Substitutions in a nanobody against a fungal peptidase A2 domain

The nanobody covers a patch where a short helix, a strand and neighbouring loops meet, offering greasy side chains, a few charges and exposed backbone. The patch belongs to a peptidase A2 domain-containing protein from Glomeromycetes. All structures and binding outcomes here are computed, and none is measured.

Target sequence: MKSFSCKINKVPVTVILDSGANCNVIGDEVVNGVGLKIDDTSDTEIYNPSKFDILGVIREIEISILSQGPKWKQVKITDIFVSNQSQLKFVLVLGQPWFQENAMKVDFPNKTLTLLDGTNISLVIGPGIPPPTQLNQ

Starting nanobody: QVQLQESGGGLVQAGGSLRLSCAGSGRIDSSYAMAWFRQAPGKEREFVSSIRWGSGSTVYRDSVKGRFTIARDNAANAVYLQMNSLKPEDTAVYYCAALSFTSPNDYWGQGTQVTVSS

The predicted pose of the binder on its target:
């Protein structure tokens, strides 16, 4: 499992990288603890076969990541689904959509994520399988 | 297996232009970014520009914005770097790379020398 720490509104948040996930997901406990507002809660139209997963969508957030420079890097994440699933409550998961717009390379041996502008971010490589983050879209 | 070959380097006077080409053999999928890096003698390799193969999204190092343009040709399996208003500090060996956020395989060309005289 590949992860790093970021800050959202100066609050530390664990980010899990899952390029196999079809969406970005944030736990409801992160949303509440950071003070984020869910932008779209009227939309049960985002059908999810797991009836316990999705409380709404946050359209955009900005996170701060300490790069290897070291230098703080601001990164935008769009269309983030809010989940109350127990495995996801305390994390932000970045999926395929985020990778397509922001990631150049994930270097597993060197524990590095390289962004499209060449910025290098140190990863924590741990045991385990990423939480389920697939949505039927 | 992807193989990359750069061309178009050379000697040019300051203010001049060059166009680098990077021809690839093999299939490059949407998880790849094509990137240009450069390395001057005694310096570390540095990022110049990149393009997401699928979307065509581009990024530039600040010092080359407005002077350099990256472009792709999907049909030719190629990437180009148009370098205008060249400065002596642009002198370096320029490397083309194909890098992926899903595949562990990195592909690098052998480099092409760009020398900008004052």
């Amino acid at each position: 499992m590949k992860s790093f720490s970021c800050k959202i509104n100066k609050v530390p948040v664990t980010v899990i990288l899952d390029s196999g996930a079809n969406c970005n997901v944030i736990g409801d406990e992160v949303v509440n603890g950071v003070g984020l507002k869910i932008d779209d809660t009227s939309d049960t139209e985002i059908y999810n076969p797991s009836k316990f997963d999705i409380l709404g969508v946050i359209r955009e957030i900005e996170i701060s990541i300490l790069s290897q420079g070291p230098k703080w890097k601001q990164v935008k994440i769009t269309d983030i689904f809010v989940s109350n699933q127990s495995q996801l409550k305390f994390v932000l998961v970045l999926g395929q959509p985020w990778f397509q717009e922001n990631a150049m390379k994930v270097d597993f041996p060197n524990k590095t994520l390289t962004l499209l502008d060449g910025t290098n971010i140190s990863l924590v490589i741990g045991p385990g399988i990423p939480p389920p983050t697939q949505l039927n879209q | 297996q992807v193989q990359l070959q750069e061309s178009g380097g050379g000697l040019v006077q300051a203010g001049g232009s060059l166009r680098l080409s990077c021809a690839g053999s093999g299939r490059i999928d949407s998880s790849y970014a094509m990137a240009w890096f450069r390395q001057a003698p005694g310096k570390e390799r540095e990022f110049v520009s990149s393009i997401r193969w699928g979307s065509g999204s581009t990024v530039y190092r600040d010092s080359v914005k407005g002077r350099f343009t990256i472009a792709r040709d999907n049909a030719a399996n190629a990437v180009y770097l148009q370098m205008n208003s060249l400065k002596p500090e642009d002198t370096a060996v320029y490397y083309c790379a194909a890098l992926s956020f899903t595949s562990p395989n990195d592909y690098w060309g052998q480099g092409t020398q760009v020398t900008v005289s004052s």

Numbering runs sequentially along each chain, without an antibody scheme. Every substitution is in the binder, and each variant is compared with the parent sequence, the best design so far.

Q: Is the Ser50Ile variant predicted to strengthen or weaken binding?

A: To weaken it greatly. Ser50, in CDR2, hydrogen-bonds to the backbone of target Leu116. Isoleucine has no hydroxyl to do this, which may be why the variant finds no reliable binding position.

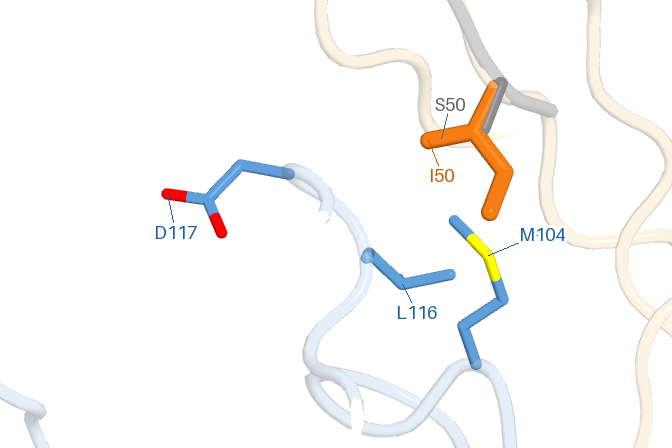
Ser50Ile laid onto the parent pose, with the old side chain gray, the new one orange and target Met104, Leu116 and Asp117 blue. Dashes in these pictures mark polar contacts in a single prediction; the text counts only contacts that most of the models share.

Q: Would you expect Val59Leu to destabilise the complex?

A: Yes, it is likely much less stable. Val59, in CDR2, rests against target Leu116 and Asp117. Leucine is also hydrophobic, yet leaves the docking uncertain, a result the contacts do not explain.

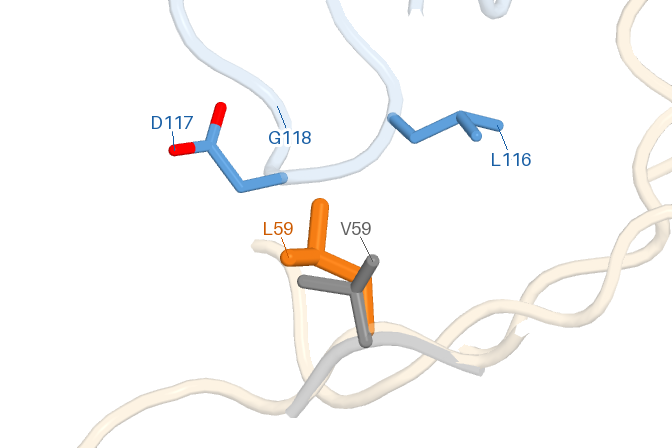
Val59Leu laid onto the parent pose, near target Leu116, Asp117 and Gly118.

Q: If Leu99Ala+Asp106Gly were the only difference from the parent sequence, would binding remain the same?

A: No, predicted binding falls sharply. In CDR3, Leu99 lies against target Met104 and Lys105, while Asp106 forms a salt bridge with that lysine. The variant sheds both bulk and charge and has no dependable pose, but neither loss can be singled out.

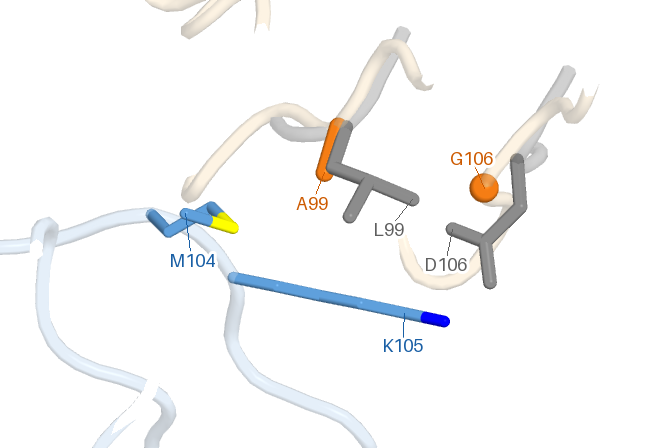
Leu99Ala+Asp106Gly beside target Met104 and Lys105.

Q: Does the Leu99Phe+Ser100Leu variant bind more tightly than the parent sequence?

A: No, far less tightly in the model. Binder Ser100 makes a backbone-to-backbone hydrogen bond with target Met104. Leucine keeps the necessary backbone atoms, but either larger side chain might shift CDR3 out of alignment. No clear placement emerges.

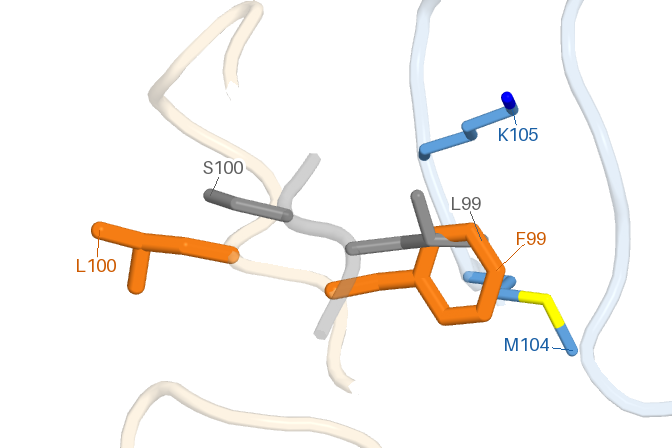
Leu99Phe+Ser100Leu beside target Met104 and Lys105.

Q: After Leu99Val+Ser100Met, does the binder attach better than before?

A: No, it is predicted to attach much less well, with no settled pose. Valine shortens the side chain facing target Met104 and Lys105, while methionine adds bulk at the backbone pairing. This variant cannot separate the effects.

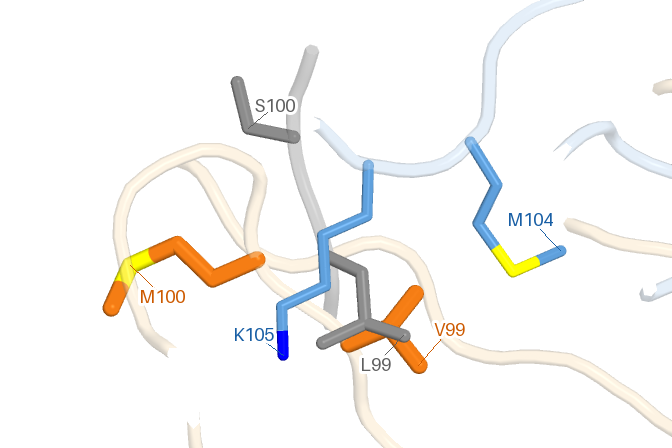
Leu99Val+Ser100Met beside target Met104 and Lys105.

Q: In which direction does Ser50Met+Pro104Gln move binding?

A: Steeply downward, by prediction. Methionine lacks the hydroxyl that serine offers the backbone of target Leu116. Glutamine frees the CDR3 backbone where binder Pro104 grazes target Lys105. Either could account for the uncertain docking.

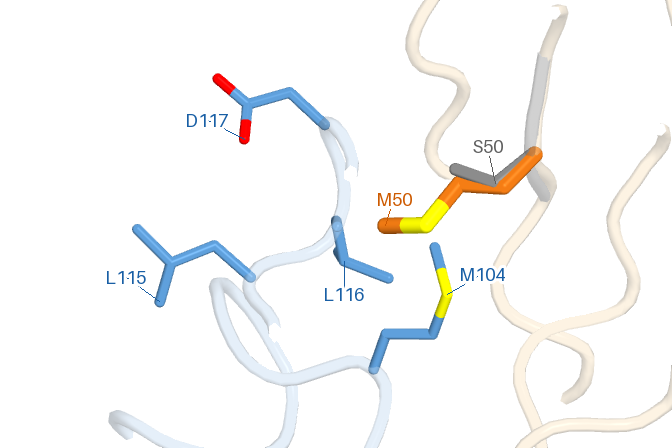
Ser50Met laid onto the parent pose, near target Met104, Leu116 and Asp117.

Q: Is Pro104Gly predicted to strengthen or weaken binding?

A: To weaken it greatly, leaving no trustworthy pose. The proline's faint contact with target Lys105 explains little. Proline restricts the backbone far more than glycine or glutamine, so it may hold CDR3 in shape.

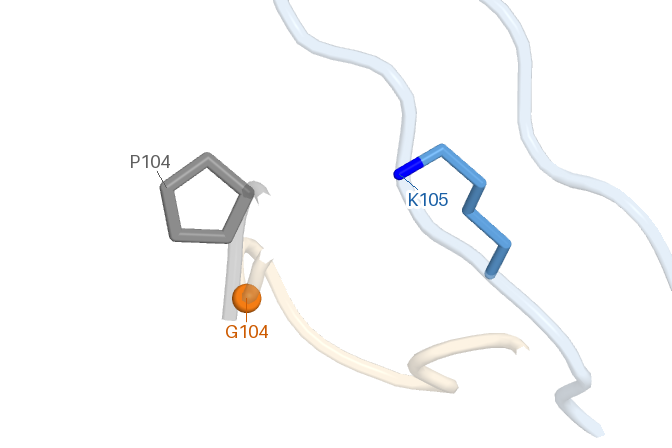
Pro104Gly laid onto the parent pose, near target Lys105.

Q: Would you expect Phe101Thr to destabilise the complex?

A: Yes, probably severely. Phe101, in CDR3, nestles against target Ser19, Phe99, Gln100 and Ala103, and pairs its backbone with target Met104. Small, polar threonine presumably cannot fill the ring's place, and the binder is no longer reliably positioned.

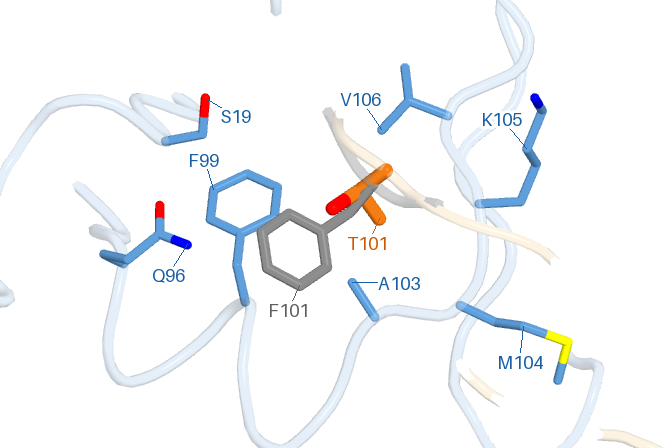
Phe101Thr among target Ser19, Gln96, Phe99, Ala103 and Met104.

Q: With Ser50Ala+Ser100Gly as the only difference, would binding remain the same?

A: No, it is expected to drop sharply. Alanine removes the hydroxyl facing target Leu116, and glycine may loosen the backbone that pairs with target Met104. Both are smaller than serine, so crowding is an unlikely reason for the ill-defined pose.

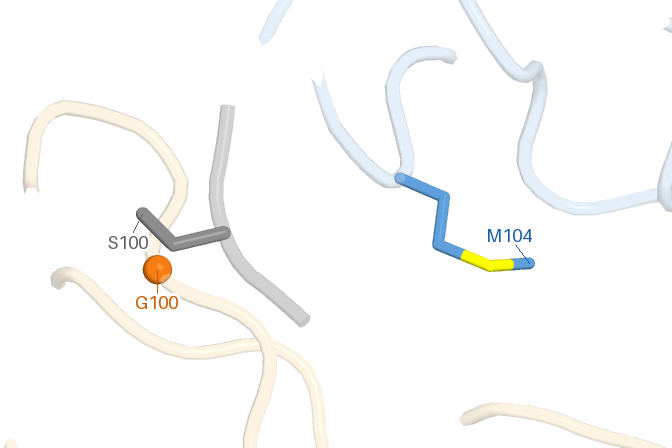
Ser100Gly beside target Met104.

Q: Does the Asp106Lys variant bind more tightly than the parent sequence?

A: No, predicted binding is far weaker. A positive charge replaces the salt-bridge partner of target Lys105. Losing that attraction, perhaps with added repulsion, plausibly explains why no firm pose is found.

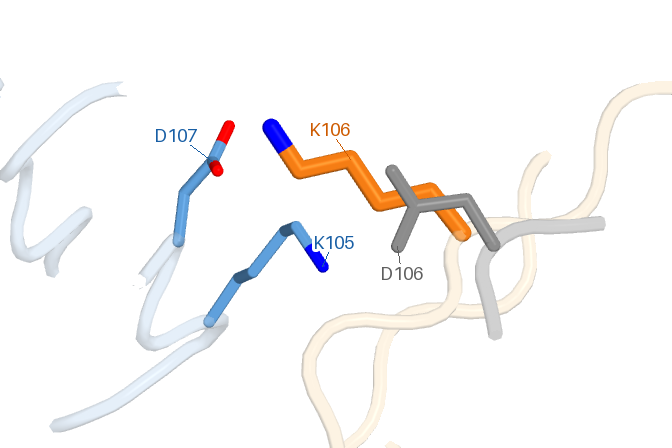
Asp106Lys laid onto the parent pose, near target Lys105 and Asp107.

Q: After Ala33Gly, does the binder attach better?

A: No, much less well in the model, and its position becomes doubtful. Ala33, in CDR1, only brushes target Met104 and Leu116. Such light contact does not explain so large an effect, though glycine may loosen the loop.

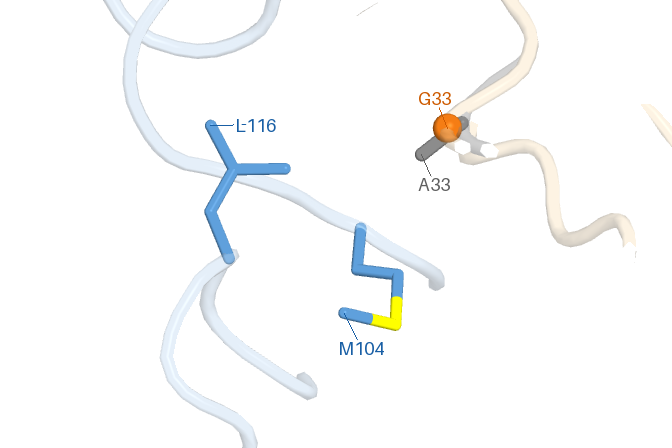
Ala33Gly beside target Met104 and Leu116.

Q: In which direction does Leu99Val move binding?

A: Far downward, by prediction, with no dependable pose even though binder Ser100 is retained. Valine is shorter and branches closer to the backbone, so it may not fit against target Met104 and Lys105 as leucine does.

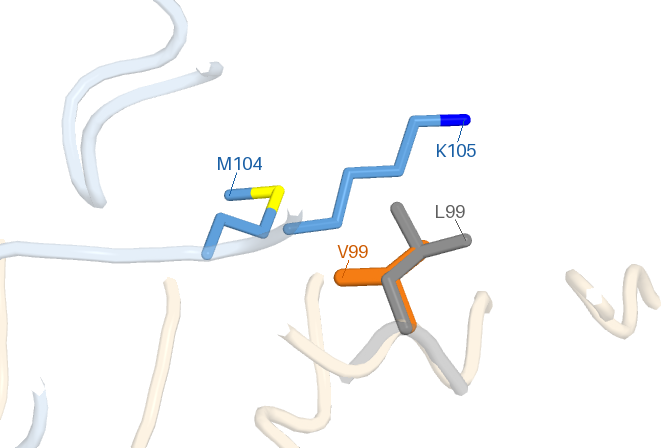
Leu99Val beside target Met104 and Lys105.

Q: Is Asp106Pro predicted to strengthen or weaken binding?

A: To weaken it greatly, leaving the docking unresolved. Proline cannot form the salt bridge with target Lys105 and may also distort CDR3. Glycine, lysine and proline all lack the negative charge, which suggests that it matters here.

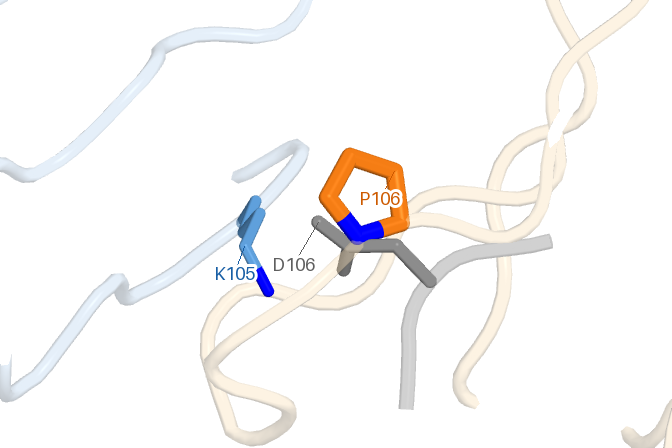
Asp106Pro laid onto the parent pose, near target Lys105.

Q: Would you expect Arg52Leu to destabilise the complex?

A: Yes, it is likely much less stable. Arg52, in CDR2, hydrogen-bonds to the backbone of target Gln100 and Ala103, around the end of the helix. Arginine suits exposed carbonyl oxygens, whereas leucine's side chain offers them nothing, which may explain the lack of a convincing pose.

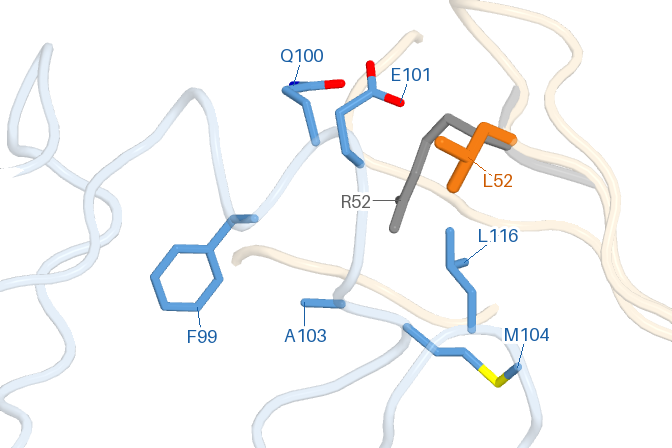
Arg52Leu laid onto the parent pose, near target Phe99, Gln100, Ala103 and Leu116.

Q: If Thr102Glu were the only difference, would binding remain the same?

A: No, predicted binding increases. Thr102, in CDR3, only skims target Ser19, whereas glutamate hydrogen-bonds to it. The longer side chain probably brings an acceptor within reach. This variant becomes the parent sequence.

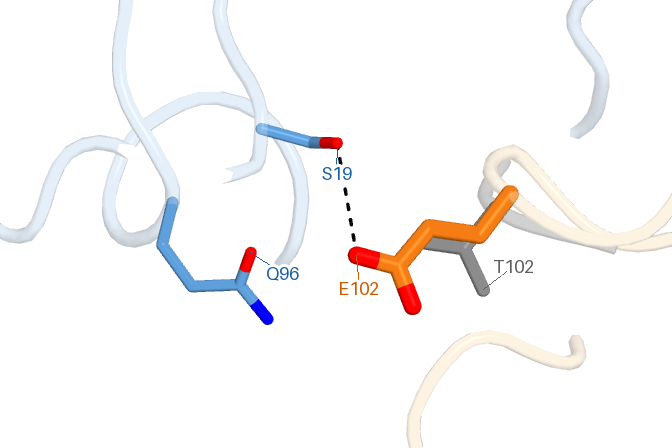
Thr102Glu beside target Ser19 and Gln96.

Q: Does the Ser57Gly+Val59His variant bind more tightly than this parent sequence?

A: Yes, more tightly by prediction. In CDR2, Ser57 lightly touches target Glu101, while glycine makes no lasting contact. His59 lies against target Leu116 and Asp117 as valine did, and binder Arg52 now also leans on target Leu116. Histidine's flat, polar ring may suit this partly charged surface better than leucine does, or glycine may let the loop adjust. Neither can be credited alone, and both are carried forward.

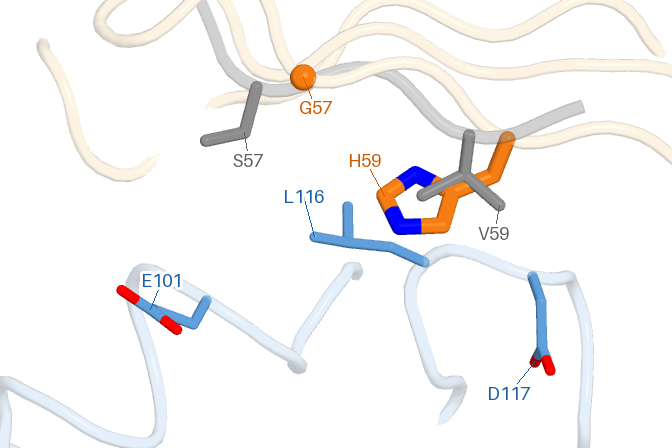
Ser57Gly+Val59His near target Glu101, Leu116 and Asp117.

The best design is Ser57Gly+Val59His+Thr102Glu, predicted to bind far better than the starting nanobody, with a confidently modelled interface.

Final sequence: QVQLQESGGGLVQAGGSLRLSCAGSGRIDSSYAMAWFRQAPGKEREFVSSIRWGSGGTHYRDSVKGRFTIARDNAANAVYLQMNSLKPEDTAVYYCAALSFESPNDYWGQGTQVTVSS

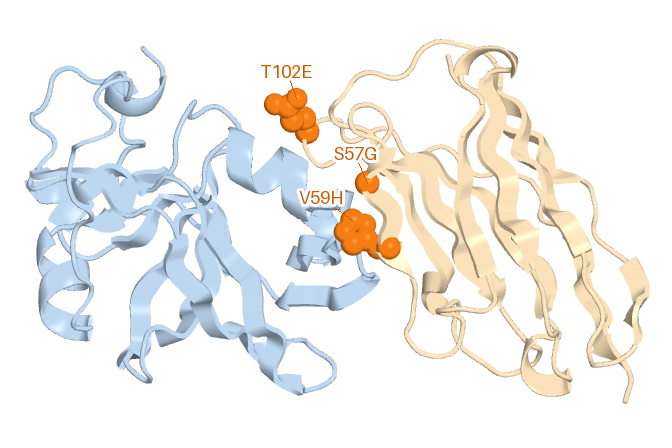
The final complex, with the target pale blue, the binder pale orange and side chains that differ from the start as orange spheres.

The predictions favor a binder built around target Met104 and Lys105. Binder Ser100 and Phe101 pair their backbones with the methionine, binder Ala35, Phe47 and Leu99 pack against it, and binder Asp106 supplies a negative charge for the lysine. Binder position 99 favors leucine, and position 101 a large aromatic ring against the target helix. In CDR2, the predictions favor a small hydroxyl at position 50 for the backbone of target Leu116, and arginine at 52 for the backbone of target Phe99, Gln100 and Ala103.

The predicted gains come at the edges, from binder Glu102 and from Gly57 together with His59. The hydrogen bond from Glu102 to target Ser19 is not among the final model's main contacts, so that explanation stays tentative. The predictions argue against hydrophobic replacements at binder positions 50 and 52, leucine at 59, smaller side chains at 99 and 101, loss of the acid at 106, and glycine in place of Ala33 or Pro104.